The target is the PqqA binding protein from Pseudomonadota.

Target sequence: MNGPSLATTVVPRVGAGFRLQWEPAQDAHVLLYPEGMVKLNPSAGEIMKRCDGERSLGAIVNELETVFNAQGLHGDVEAFVRMAGQQRWLQWD

Starting nanobody (VHH), numbered sequentially along the chain: EVQLVESGGGVVQPGGSLRLSCAASGFGFGINPMYWYRQAAGIERELIASITYDGSADYVKSVKGRFTISRDNSENTMYLQMNSLRAEDTGLYYCAKLKDPFVDIHTVTSLDEFYWGQGTLVTVSS

Predicted structure:
Amino acid sequence: MNGPSLATTVVPRVGAGFRLQWEPAQDAHVLLYPEGMVKLNPSAGEIMKRCDGERSLGAIVNELETVFNAQGLHGDVEAFVRMAGQQRWLQWD
Amino acid sequence: EVQLVESGGGVVQPGGSLRLSCAASGFGFGINPMYWYRQAAGIERELIASITYDGSADYVKSVKGRFTISRDNSENTMYLQMNSLRAEDTGLYYCAKLKDPFVDIHTVTSLDEFYWGQGTLVTVSS
């Protein structure tokens, strides 16, 4: 049983209460919140840094495919955005 | 369906070289970190090399300097160039991908968290 897919037109942004930042001490992107931080792996960081409230899911996928000379990324990116929404790391209208 | 198909194994003399390939399908290869594991007889599989989406690589000490992991994202293929092979390199070599490509590999404690290929056998003997 799977939930419905996200529309390619959703426009994710970093969730209220979190701030995305590159952290040299962690050699990683992190999400900061009042009680701590979440360390992102490199692939998660690439997705999160493009979630700016202006790029749609479709645009994020297209950009990642172009920059990394890759194809077929939509499923993995959508899965990440859905999980991040459940964790409130990302939000969209 | 996720598929990982290794090739390039064979019999080689000590000091020799082999190049392994892993053909991948059924997932977004270009964003996925990829891994090589090996399994000697009677031992659990061991991570030997990892590569991120951008080509950054890590190795265990026993292969560092001798093995090179690489990837071609446009061909959905990962490689392992193995040089200066030794008898202790004998084993079954597996291509692997985490089921969730966004977790930190250092938090993974179970082989169930990966998809695996069938493995390709490397035998180093005279």

Every structure and every effect on binding described here comes from computation, not from experiment.

Step 1. Does P33E make this binder stickier to the target?

Prediction: Yes, stickier. In the binder's CDR1 loop, Pro33 only grazes target Ser43, and Glu33 makes no lasting contact at all, so the contacts do not explain the gain. P33E is carried forward into the running best.

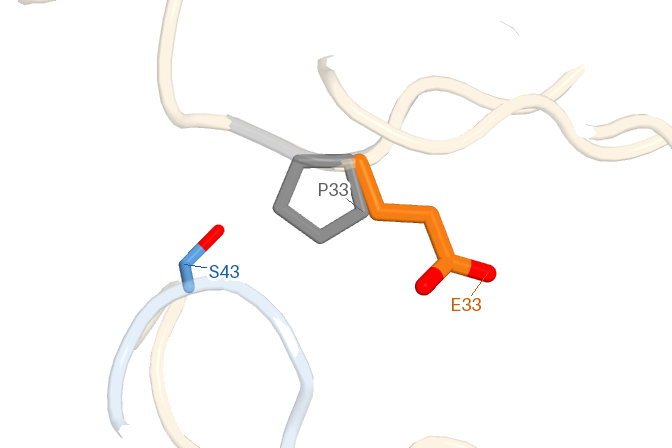
P33E beside target Ser43, with the old side chain in gray, the new one in orange and the target in blue. Dashes in these pictures mark polar contacts in a single prediction; the description keeps to bonds found in a majority of the models.

Step 2. Can you tell whether G28E/F102L damages the interface?

Prediction: Yes, binding likely suffers badly. Beforehand, the backbone of binder Gly28 hydrogen-bonds to target Asp76, while Phe102 in CDR3 rests against target Ser43, Ala44, Ile47, Asp76 and Phe80. The variant cannot be placed reliably on the target. Glutamate may repel Asp76, and leucine may be a poor stand-in for a broad aromatic ring, but the effects cannot be separated.

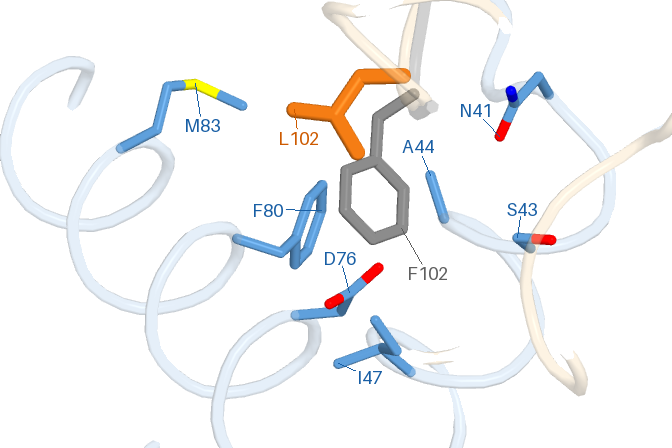
F102L laid onto the earlier design's pose, near target Ser43, Ala44, Ile47 and Phe80.

Step 3. Evaluate G30W/P101Q: better binder, worse binder, or equivalent?

Prediction: A far worse binder. In CDR1, Gly30 lightly brushes target Ala70 and Leu73, whereas Trp30 presses against target Ser43, Ile47, Leu64 and Leu73. In CDR3, Gln101 keeps proline's backbone hydrogen bond to target Asn41. The binder shifts, and its Gly28 and Asn32 lose their hydrogen bonds to target Asp76. Tryptophan's bulk may displace the loop, although neither substitution is tried alone.

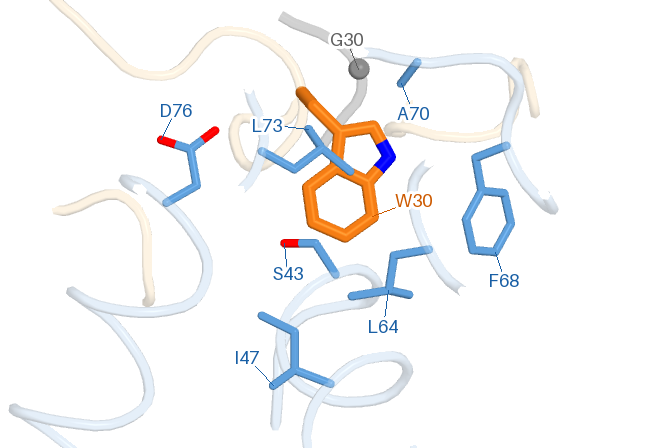
G30W among target Ser43, Ile47, Leu64, Ala70 and Leu73.

Step 4. Does the F27M/V103Y variant outperform the running best at binding?

Prediction: No, it underperforms by a wide margin, with no dependable bound structure. In the running best, CDR1's Phe27 just reaches target Gly72 and Asp76, and CDR3's Val103 just reaches target Asn41. Such faint contacts do not account for so large a loss.

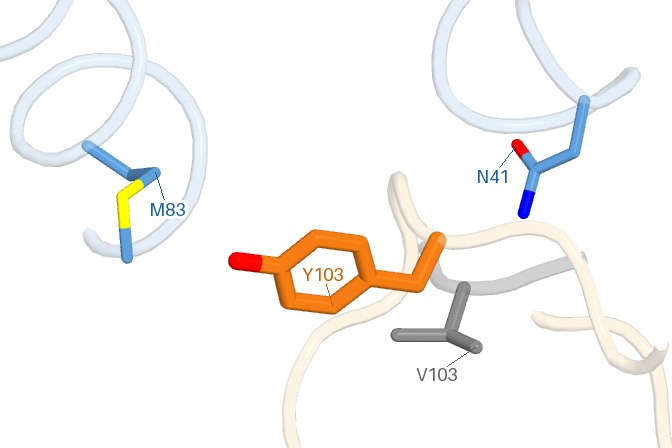
V103Y with target Asn41 and Met83.

Step 5. If G30P/N32S were made, would you call the result a stronger or weaker binder?

Prediction: Stronger. Binder Pro30 settles against target Ala70 and Leu73, which glycine only skims. Binder Ser32 gives up asparagine's hydrogen bond to target Asp76, while neighbouring Glu33 now meets target Asn41 and Pro42 and hydrogen-bonds to the backbone of target Ser43. Proline's compact ring may suit this nonpolar patch and steady CDR1, though either substitution could contribute. Both join P33E in the running best.

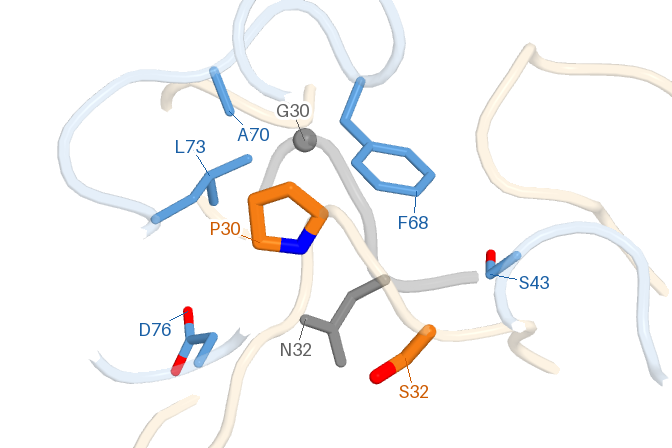
G30P/N32S with target Ser43, Phe68, Ala70, Leu73 and Asp76.

Step 6. Does I31E/V103Y favour binding or disfavour it?

Prediction: It strongly disfavours it, and no convincing complex emerges. Binder Ile31 normally lies against target Phe68, Leu73 and Asp76, so glutamate would bring a negative charge to a largely oily site beside another acid. That is a plausible cause, but V103Y, beside target Asn41, also features in the large loss at step 4 and may share the blame.

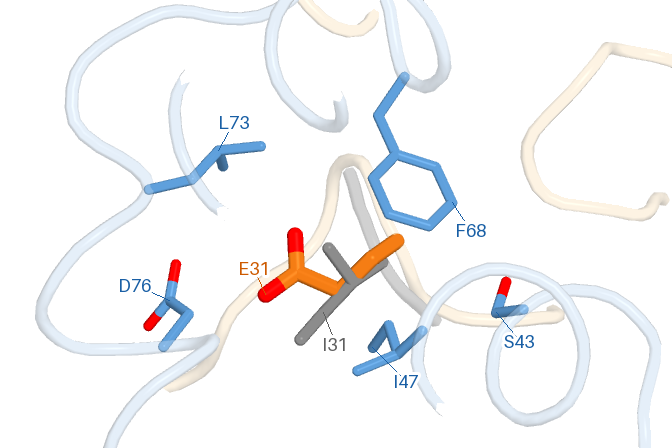
I31E laid onto the earlier design's pose, near target Ser43, Phe68, Leu73 and Asp76.

Step 7. Does T109D make this binder stickier to the target?

Prediction: No, about equally sticky. Neither threonine nor aspartate at this CDR3 position stays in contact with the target, which probably explains why the added charge matters so little. The running best keeps Thr109.

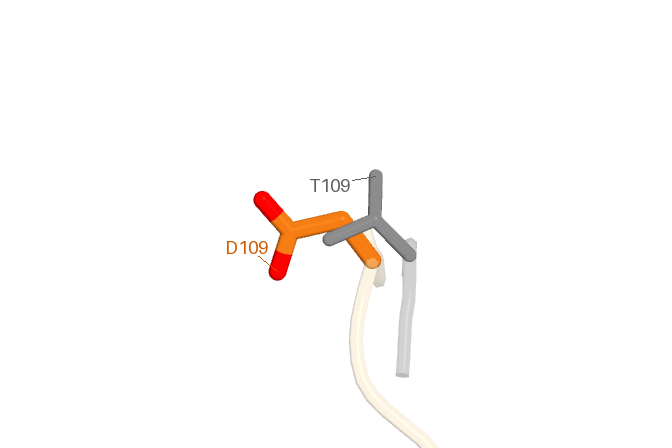
T109D, with no target residue close enough to be drawn.

Step 8. Would you say that P30A damages the interface?

Prediction: Yes, binding likely suffers. Binder Pro30 sits against target Ala70 and Leu73, but the smaller Ala30 only grazes target Phe68 and Ala70. Binder Glu33 also loses its hold on target Asn41, Pro42 and Ser43, and added packing by binder Phe102 does not compensate. In this design the proline ring seems to supply useful surface, a useful loop shape, or both, and it stays.

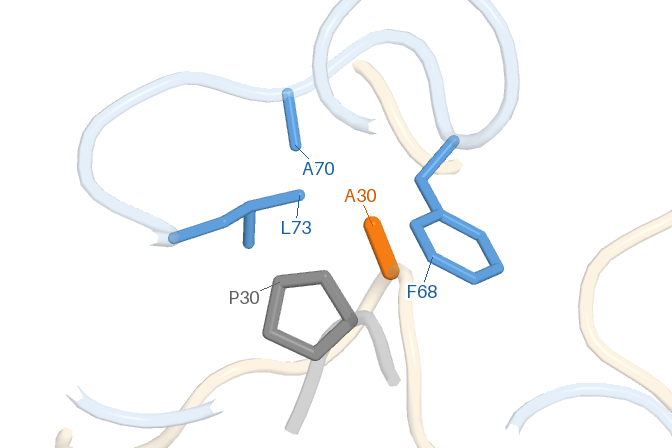
P30A with target Phe68, Ala70 and Leu73.

Step 9. Evaluate P30A/D104V: better binder, worse binder, or equivalent?

Prediction: A much worse binder, with no reliable placement on the target. In the running best, CDR3's Asp104 lies against target Lys39, forming a salt bridge and a hydrogen bond between the backbones. P30A alone costs less, so D104V appears to add to the damage. Valine cannot pair with lysine's charge, and its branched side chain may also disturb the backbone pairing.

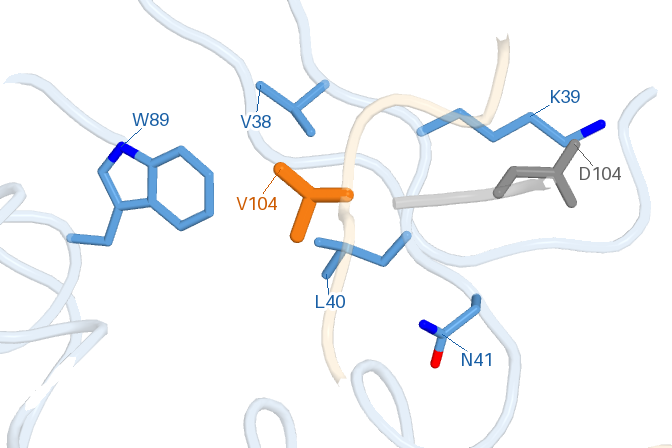
D104V laid onto the earlier design's pose, near target Val38, Lys39, Leu40 and Asn41.

Step 10. Does the G28T/V103I variant outperform the running best at binding?

Prediction: Yes, it outperforms. Binder Gly28 by now has only a faint contact with target Asp76, whereas Thr28, whose hydroxyl suits a carboxylate, hydrogen-bonds to it. Binder Ile103 keeps valine's backbone hydrogen bond to target Asn41. Elsewhere, binder Phe102 gains packing against target Ser43, Ala44 and Ile47, while binder Pro30 leaves target Leu73 and binder Glu33 leaves target Asn41 and Pro42. The new hydrogen bond may help, but its share is not isolated. Both substitutions are carried forward.

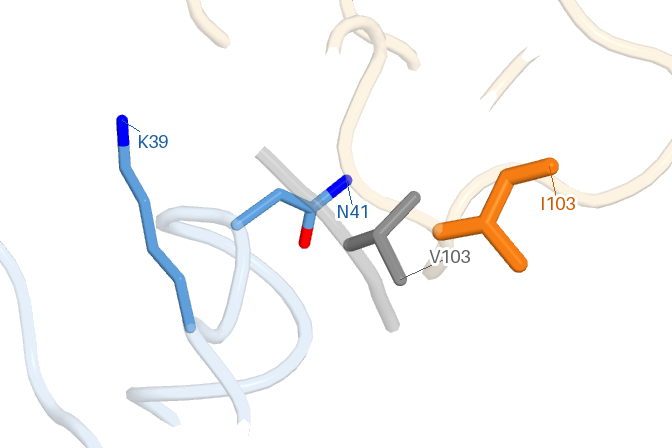
V103I with target Lys39 and Asn41.

Step 11. If P30A were made in this running best, would you call the result a stronger or weaker binder?

Prediction: Neither; comparable to before. Binder Ala30 again only brushes target Phe68 and Ala70. This time, however, the proline it replaces rests on Ala70 alone, and the packing by binder Glu33 is already gone, so there may be less to lose than at step 8. A substitution's effect can depend on the design around it. Pro30 is retained.

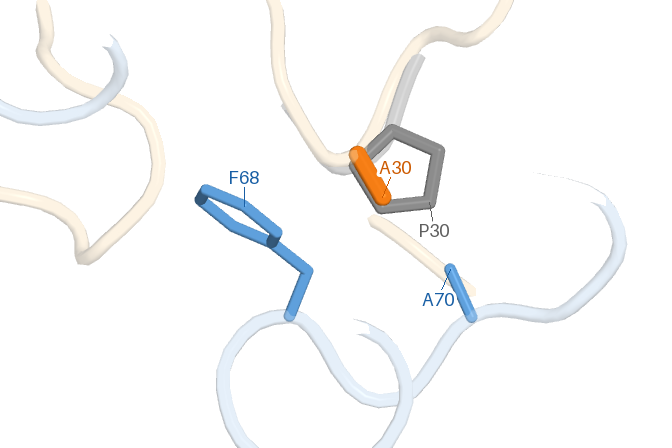
P30A with target Phe68 and Ala70.

Step 12. Does P30A/H106D favour binding or disfavour it?

Prediction: Neither, it seems. Binder Ala30 behaves as in step 11. In CDR3, His106 hardly reaches target Lys39, whereas Asp106 forms a salt bridge with it. Since P30A alone is neutral, that bridge appears to add little, perhaps because pulling the charges away from water offsets their attraction. Neither substitution is kept.

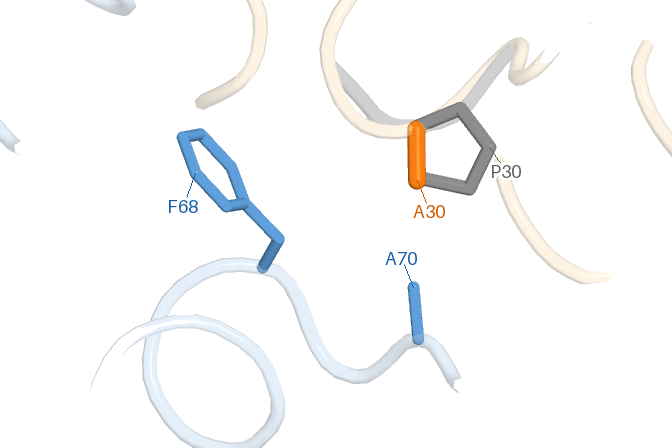
The P30A substitution of this pair, beside target Phe68 and Ala70.

Step 13. Does T28L/I103S make this binder stickier to the target?

Prediction: No, far less sticky, and the bound arrangement becomes uncertain. Leucine has no hydroxyl to reproduce the hydrogen bond from binder Thr28 to target Asp76. Serine could in principle keep the backbone bond from binder Ile103 to target Asn41, but its small polar side chain may support CDR3 less well. Either change could be responsible.

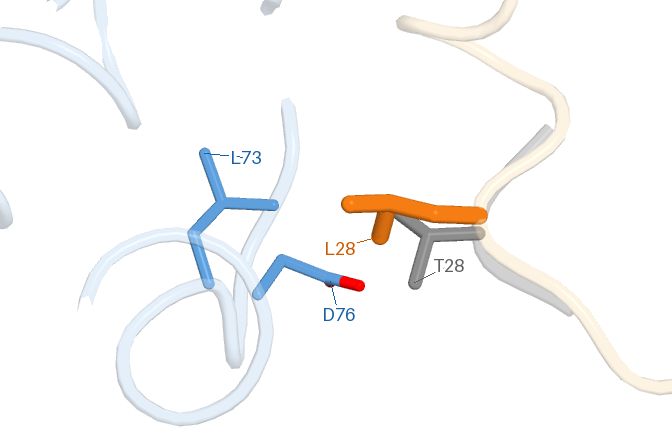
T28L laid onto the earlier design's pose, near target Leu73 and Asp76.

Step 14. Can you tell whether I31V/F102L damages the interface?

Prediction: Yes, binding likely suffers greatly. Binder Val31 keeps the backbone hydrogen bond to target Ser43 and the contacts with target Phe68 and Leu73, but no longer lies against Asp76. Binder Leu102 stays on target Phe80 while trading Ser43, Ala44, Ile47 and Asp76 for Met83 and Trp89, and its backbone bonds to target Asn41. Both substitutions preserve hydrophobic character, which suggests that size and shape matter at one or both positions.

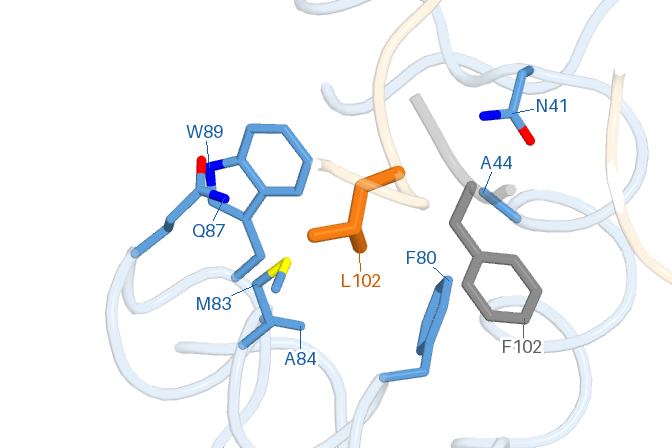
F102L among target Asn41, Ala44, Phe80, Met83 and Trp89.

Step 15. Evaluate I103L: better binder, worse binder, or equivalent?

Prediction: Equivalent. Binder Leu103 makes the same backbone hydrogen bond to target Asn41 as isoleucine, with a side chain of similar size. Binder Asp104 loses its packing and salt bridge with target Lys39 at no evident cost, so that bridge alone may not explain step 9. The running best keeps Ile103.

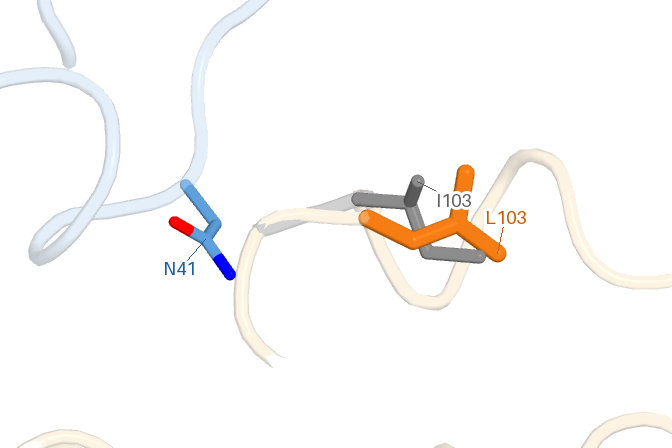
I103L beside target Asn41.

Step 16. Does the Y53P variant outperform the running best at binding?

Prediction: No, it falls far short. In CDR2, Tyr53 spreads across target Pro42, Glu46, Val67 and Phe68 and hydrogen-bonds to Glu46. Pro53 retains only the Phe68 contact. This patch seems to reward a broad ring with a polar tip, and proline may also distort the loop.

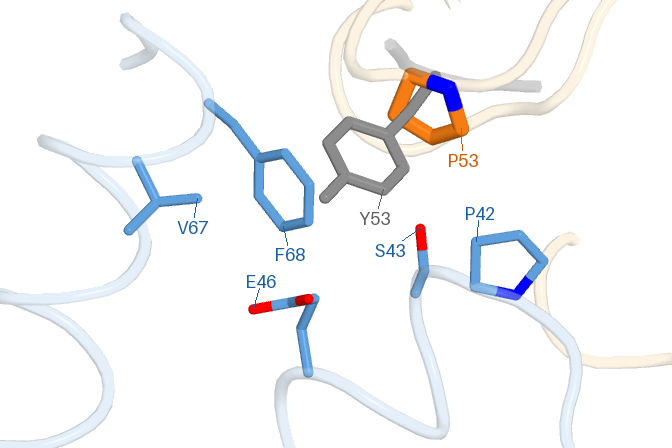
Y53P with target Pro42, Ser43, Glu46, Val67 and Phe68.

Step 17. If P30M were made, would you call the result a stronger or weaker binder?

Prediction: Weaker. Binder Met30 rests on target Ala70 just as proline does. Binder Asp104 loses its packing and salt bridge with target Lys39, but the same loss is tolerated at step 15, so the contacts offer no clear explanation. Pro30 stays.

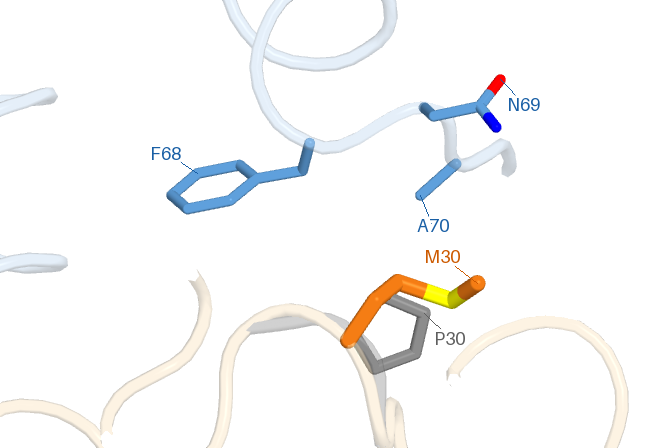
P30M with target Phe68, Asn69 and Ala70.

The best design overall is the one from step 10. It carries G28T/G30P/N32S/P33E/V103I, has a confidently modelled interface, and is predicted to bind far better than the starting nanobody.

Final sequence: EVQLVESGGGVVQPGGSLRLSCAASGFTFPISEMYWYRQAAGIERELIASITYDGSADYVKSVKGRFTISRDNSENTMYLQMNSLRAEDTGLYYCAKLKDPFIDIHTVTSLDEFYWGQGTLVTVSS

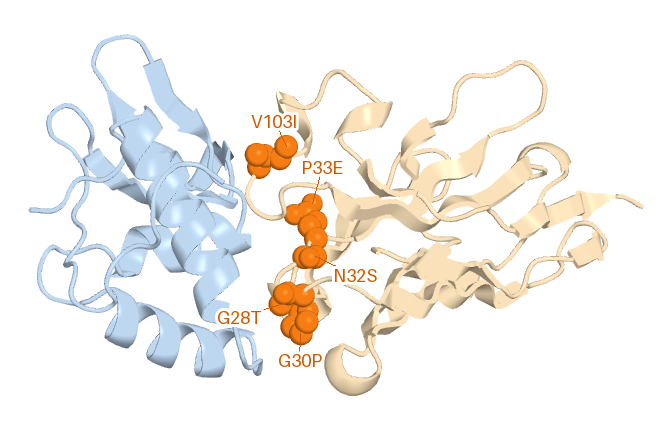
The whole final complex, with the target in pale blue, the binder in pale orange and the side chains that differ from the start as orange spheres.

What does this target want from a binder? The predictions favour a hydrophobic anchor from each loop: Ile31 against target Phe68 and Leu73, Tyr53 across target Pro42, Glu46, Val67 and Phe68, and Phe102 against target Ala44, Ile47 and Phe80. Of these, only Tyr53 is tested by a lone substitution. Around them, the favoured design has a hydrogen-bonding threonine at binder position 28 facing target Asp76, and a compact residue at 30, preferably proline, on target Ala70. It also keeps Ser32 and Glu33 in CDR1, though their roles are unclear. In CDR3, isoleucine or leucine suits position 103, the backbone at 101 and 103 bonds to target Asn41, and aspartate is preferred to valine at 104, opposite target Lys39.

The predictions disfavour long or bulky side chains at binder position 30 and proline at 53. On the less certain evidence of paired substitutions, they also disfavour glutamate or leucine at 28, glutamate or valine at 31, leucine at 102, and tyrosine or serine at 103. Extra negative charge at 106 or 109 brings no expected gain.